Mutations in a minibinder designed against a DUF3830 family protein

Target, a DUF3830 family protein: MKLRMNVAGEPVCLIEVWEDKVPNLARELRAKLPMKSVLQHGKLIGDMVFFTMPIVAPWENKYKTEEVGKLRREKYGKATGSVCFYSPRQQFCVVYGDDTAEEPLPISYIGEVVEGSLQLRVTGLETWFDQGRVVELEIVD

Starting minibinder, 72 residues: SEEREWYLLAINDYAGRLIDAVERYFKLINSDDEDEDPEEKARRAAIFKRRIELSFQLFGRFLKRFYRLFFA

The site comprised target strands bearing V38, Q40, H41 and F50, a loop bearing K43 and L44, the region around R89, an acidic loop from D99 to E103, and the segment from W128 to V134. Two binder helices lay against it, with contacts spanning W6 to R24 on helix 1 and E40 to R65 on helix 2.

All structures and outcomes were computational predictions, and none came from an experiment. Each step mutated the best design so far, called the reference, and its mutations were carried forward only if the variant ranked higher.

(1) D13→E, R44→Y and L58→N were combined. Binder D13 had rested on target R89, R44 had grazed E102, and L58 had lain against H41, W128 and Q131. The variant ranked lower and could not be placed reliably. Losing the nonpolar leucine was a plausible cause, though it was not isolated.

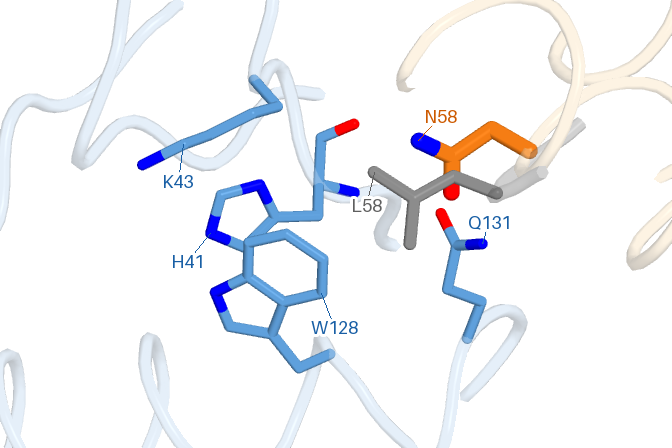
L58→N overlaid on the reference pose near target H41, K43, W128 and Q131, with the old side chain gray, the new one orange and target residues blue. Only one of the repeated predictions is pictured each time, with dashes for its possible hydrogen bonds; some don't hold up in repeat predictions, and the text doesn't count them.

(2) L54→E replaced a helix 2 leucine that touched target K43 and W128. This design ranked lower, and its position on the target was uncertain. A carboxylate probably made a poor substitute against the tryptophan ring, despite the nearby lysine.

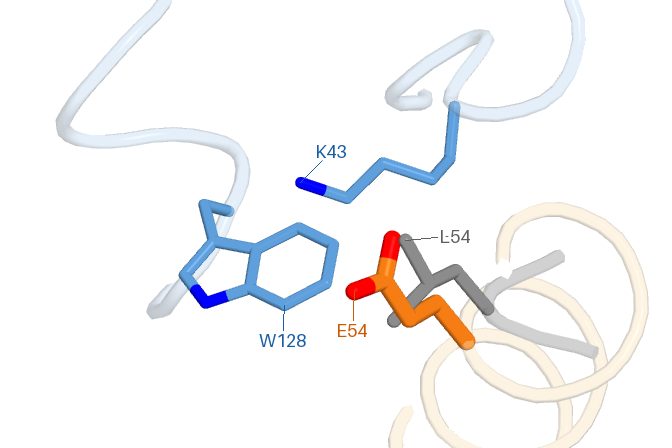
L54→E beside target K43 and W128.

(3) W6→Y and G16→W altered helix 1, where W6 had covered target K36, S37, V38 and V134, and G16 had just reached R89. The pair ranked lower, with no dependable model of the complex. Either a smaller ring at 6 or crowding at 16 could have been responsible.

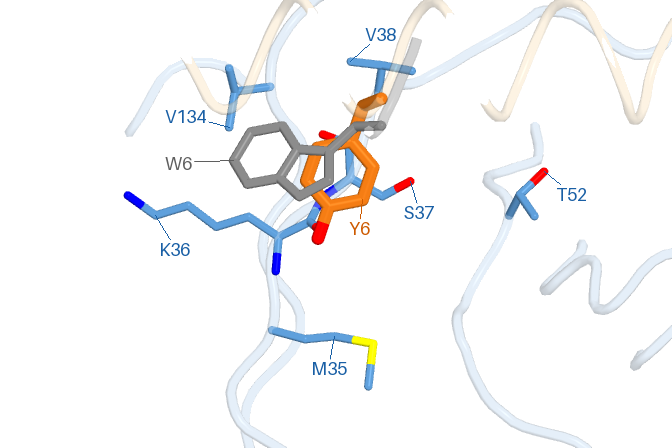
W6→Y overlaid on the reference pose near target K36, S37, V38 and V134.

(4) R17→M, R24→F and R65→N replaced three arginines. Binder R17 had contacted target Y86 and Q91, while R24 and R65 had formed salt bridges with E103 and D130, respectively. The variant ranked higher and became the reference. M17 settled against target L44, F50 and R89, F24 met E103 and P104, and N65 kept a hydrogen bond to the Q131 backbone. Methionine plausibly suited the hydrophobic L44 and F50, but no single mutation could be credited.

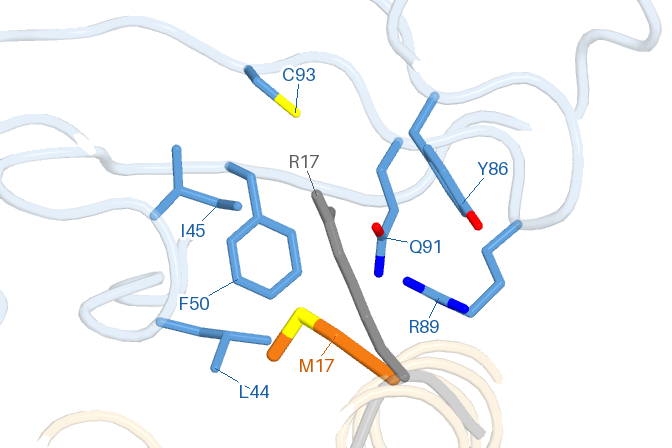
R17→M among target L44, F50, Y86, R89 and Q91.

(5) L58→D put an acid where leucine had met target H41, K43 and W128. It ranked lower. D58 gained a salt bridge to K43 and a hydrogen bond to Q131 but left both aromatic rings, and binder Y14 lost its bond to the H41 backbone. The new polar contacts apparently did not repay the lost packing.

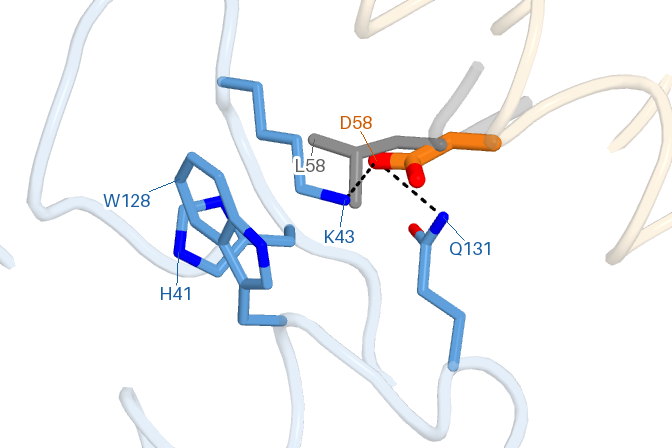
L58→D with target H41, K43, W128 and Q131.

(6) W6→F, R51→W and R61→E spanned both helices. Binder W6 had touched target K36 and V134, R51 had paired with D99 while lying on L44 and A101, and R61 had bonded to the W128 backbone. The result ranked far lower and lacked a reliable pose. Removing the arginines' polar contacts may have contributed.

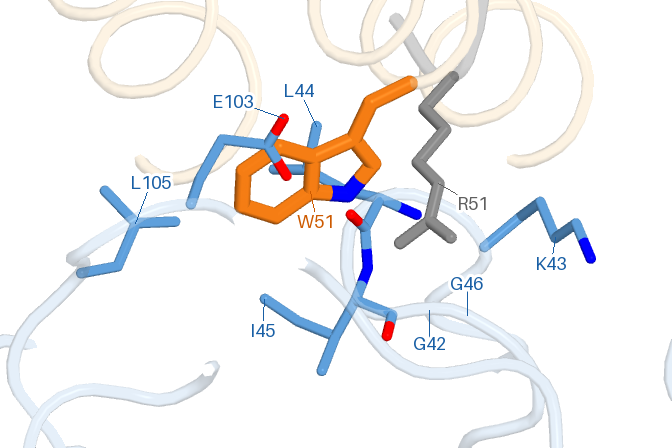
R51→W overlaid on the reference pose near target K43, L44, I45 and E103.

(7) R44→E reversed a binder charge at the fringe of target E66, E102, E103 and P104. The mutant ranked lower. E44 made no lasting contact, and neighboring R43 lost its salt bridge to target E102, suggesting repulsion from this acidic surface.

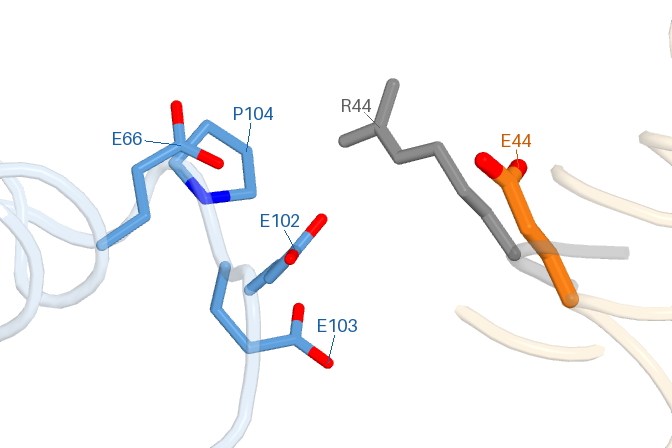
R44→E near target E66, E102, E103 and P104.

(8) Y14→D and F62→L replaced two aromatic residues. Binder Y14 had lain on target Q40 and F50 and bonded to the H41 backbone, while F62 had covered V38, Q40, Q131 and G132. Together they ranked far lower, leaving the binding mode unresolved. Lost packing on the strands was a likely cause, although this step could not apportion it.

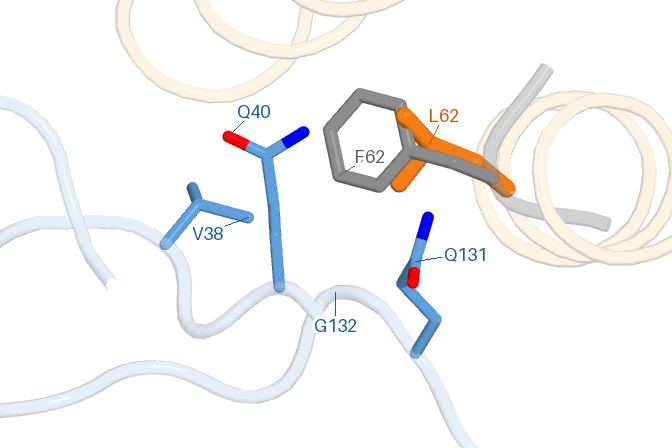
F62→L with target V38, Q40, Q131 and G132.

(9) D13→P accompanied F24→L. Binder D13 had hydrogen-bonded to target T52 and touched R89, and F24 had rested on E103 and P104. The design ranked far lower, and no clear placement emerged. Proline, which lacks a backbone amide hydrogen, may have disrupted helix 1.

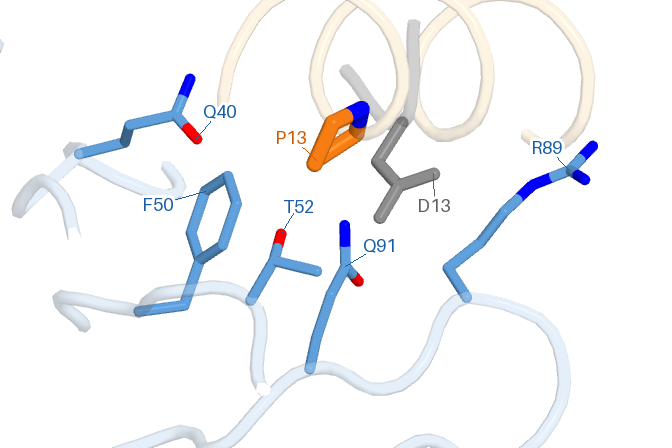
D13→P near target F50, T52, R89 and Q91.

(10) F48→M changed a helix 2 residue lying against target L44 and E103. The ranking was essentially unchanged, so F48 was retained. M48 touched only E103, which suggested that the ring's contact with L44 was dispensable.

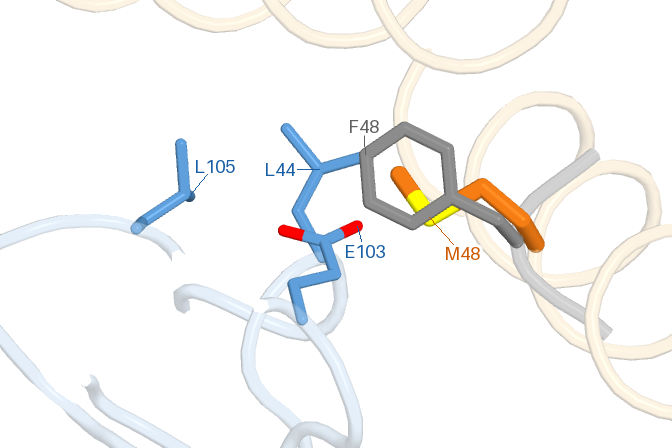
F48→M beside target L44, E103 and L105.

(11) R43→N, I52→R and L58→I all fell on helix 2. Binder R43 had paired with target E102, I52 had brushed L44, and L58 had contacted H41, K43 and W128. This combination ranked far lower and gave no trustworthy complex. The lost salt bridge, a charge beside L44 and branching near the backbone at 58 were all possible causes.

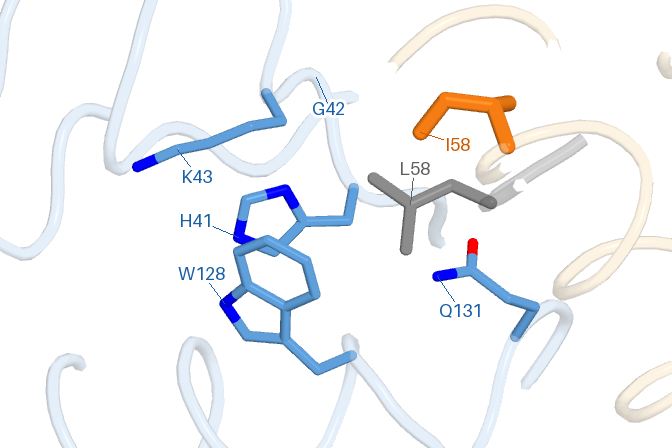
L58→I overlaid on the reference pose near target H41, K43, W128 and Q131.

(12) G16→N and R43→Y replaced a glycine at the edge of target R89 and the arginine paired with target E102. The variant ranked far lower, with its pose undetermined. Tyrosine could not supply the charge pair, and a side chain at 16 may have crowded R89.

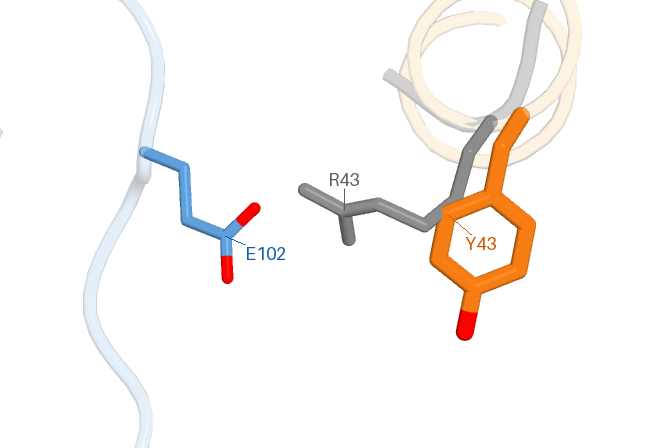
R43→Y overlaid on the reference pose beside target E102.

(13) D13→N, D20→L and R51→E altered three charges. Binder D13 had contacted target T52 and R89, D20 had formed a salt bridge with R89, and R51 another with D99. The set ranked far lower and could not be positioned with confidence. Charge complementarity probably suffered at both R89 and the acidic loop.

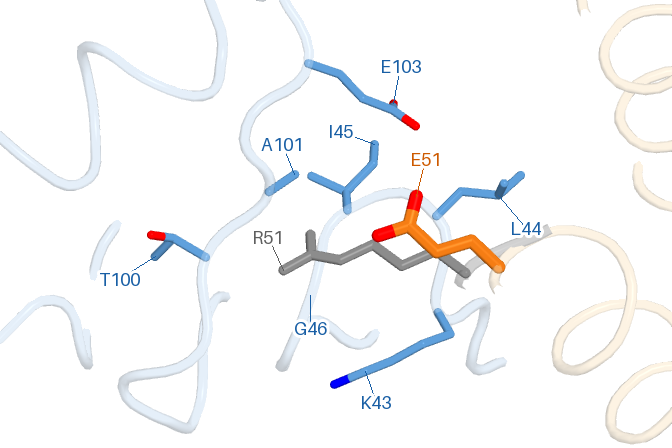
R51→E among target L44, T100, A101 and E103.

(14) I47→F was paired with R61→A. Binder I47 had skimmed target E102, while R61 had bonded to the W128 backbone and touched F129. The double mutant ranked far lower, without a reliable interface. Alanine could not reproduce the arginine's hydrogen bond, though added bulk at 47 may also have mattered.

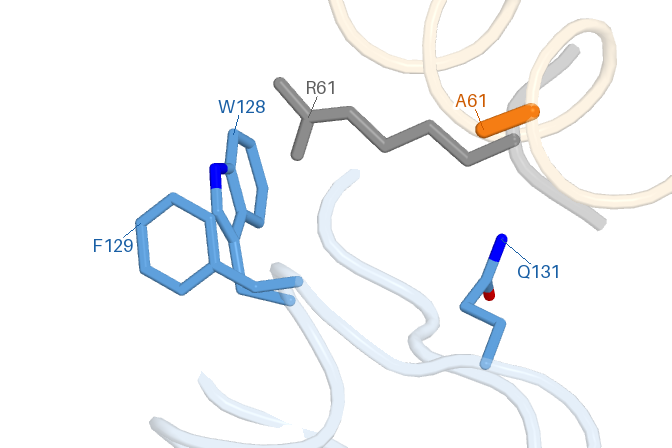
R61→A near target W128, F129 and Q131.

(15) F24→R and F62→L replaced phenylalanines, the first against target E103 and P104, the second against V38, Q40, Q131 and G132. The pair ranked higher, and both were carried forward. R24 recovered its salt bridge to E103 and its contact with L105. L62 touched only Q131, while binder A10 now met V38 and Q40, and Y7 bonded to the Q131 backbone. The restored charge, a closer approach of helix 1, or both may have helped. Tolerance of L62 here pointed to Y14→D as the likelier liability in step 8.

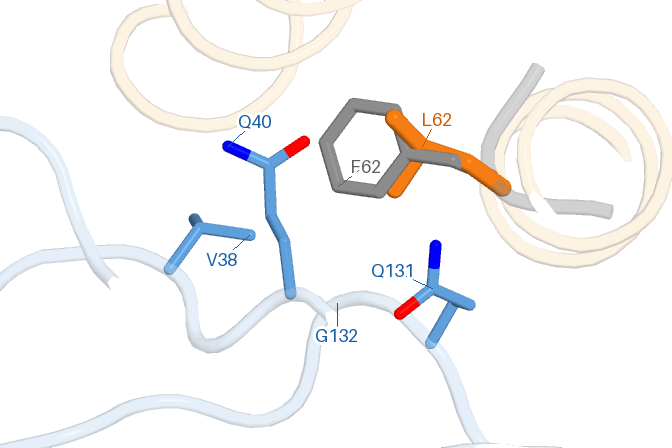
F62→L beside target V38, Q40, Q131 and G132.

(16) Y14→Q and A21→V changed helix 1, where Y14 had engaged target Q40, H41 and F50, and A21 had sat against L44. The variant ranked far lower. Q14 kept the hydrogen bond to the H41 backbone but lost the packing on Q40 and F50, and V21 made no persistent contact. That bond thus seemed insufficient without the packing at these two positions.

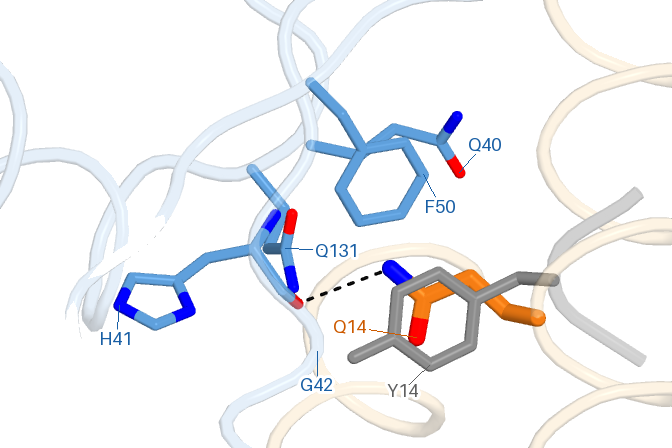
Y14→Q with target Q40, H41 and F50.

(17) L58→M exchanged the leucine against target H41, W128 and Q131 for a longer, unbranched residue. It ranked lower. M58 still reached H41 and W128 and added K43, but lost the packing and backbone hydrogen bond with Q131. Shape therefore appeared to matter here as well as hydrophobicity.

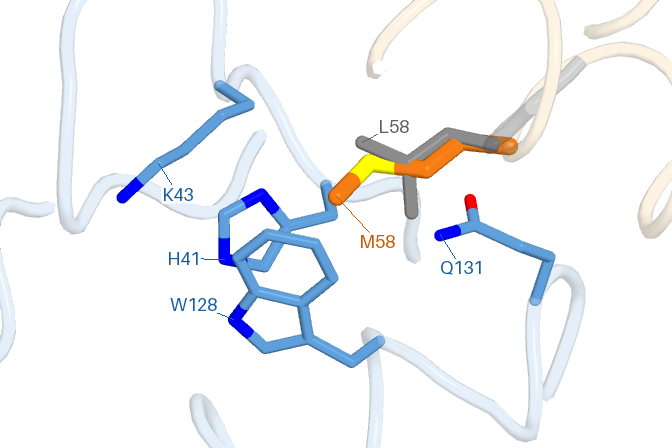
L58→M among target H41, K43, W128 and Q131.

(18) N65→R replaced an asparagine that had bonded only to the target Q131 backbone. The mutant ranked higher and became the reference. R65 formed a salt bridge with D130, bonded to the Q131 and G132 backbones, and lay along G132 and R133. Elsewhere, binder R51 gained bonds to the target L44 and I45 backbones. Arginine's reach and charge probably explained the gain, implying that step 4 had ranked higher despite R65→N.

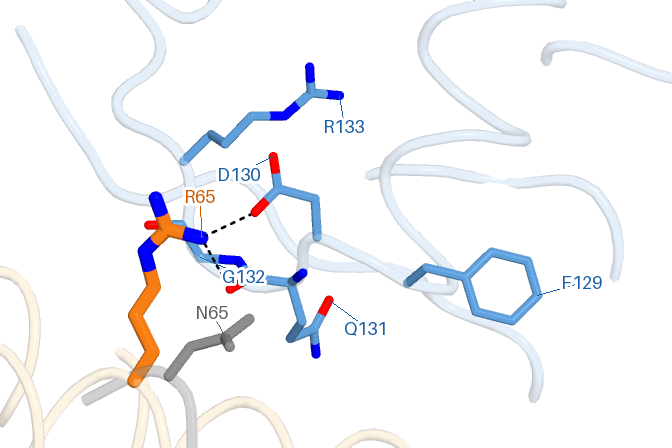
N65→R near target D130, Q131, G132 and R133.

(19) A10→T, R51→M and S55→F were combined. Binder A10 had contacted target V38 and Q40, R51 had linked D99 with the L44 and I45 backbones, and S55 had touched L44. The design ranked far lower, and its placement was unreliable. Methionine lacked the arginine's polar groups, and larger residues at 10 and 55 may not have fitted.

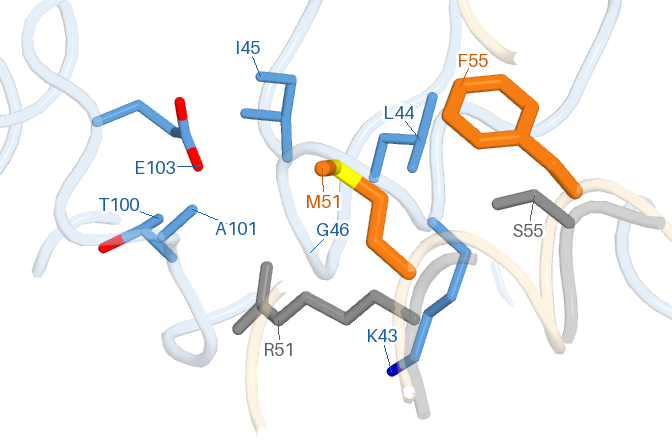
R51→M and S55→F overlaid on the reference pose near target K43, L44, I45 and A101.

The best design overall was the reference from step 18: SEEREWYLLAINDYAGMLIDAVERYFKLINSDDEDEDPEEKARRAAIFKRRIELSFQLFGRLLKRFYRLFFA

It ranked far higher than the start, and its interface was predicted with confidence. Because R24 and R65 had been restored, it differed only by R17→M and F62→L, neither of which was tested alone. M17 lay on target L44 and F50. L62 had no clear target contact in the final model, so direct contacts did not explain any contribution from it.

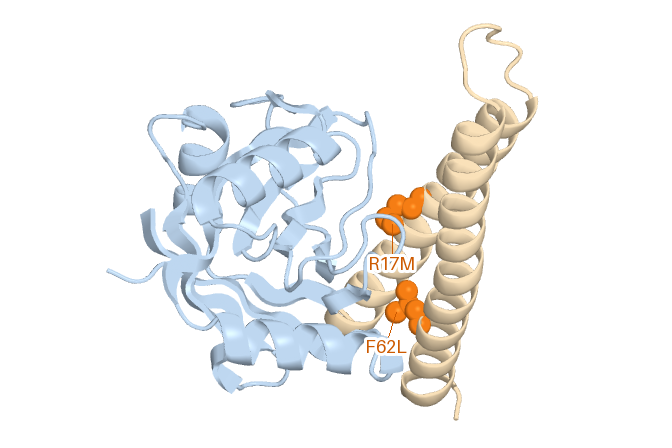
The final complex, with the target pale blue, the binder pale orange and the side chains that differ from the start as orange spheres.

Overall, the predictions favored nonpolar packing flanked by complementary charges. On binder helix 1, this meant aromatic W6 and Y7 near target K36 and V38, Y14 on Q40 and F50, and M17 against L44 and F50. On helix 2, it meant leucines at 54 and 58 against target W128. Acidic D13 and D20 faced target R89, while arginines at 24, 43, 51 and 65 paired with E103, E102, D99 and D130, respectively, and R61 bonded to the W128 backbone. Positions 10, 16, 21 and 55 stayed small, whereas 48 tolerated methionine and 62 leucine.

Single mutations supported the preferences for binder R44, L54, L58 and R65, while the others rested on combined mutations or modelled contacts. The predictions disfavored acids at 54 or 58 or facing the acidic loop, and even methionine at 58. Less directly, they argued against losing the ring at 14, replacing R51 or R61, and placing proline within helix 1.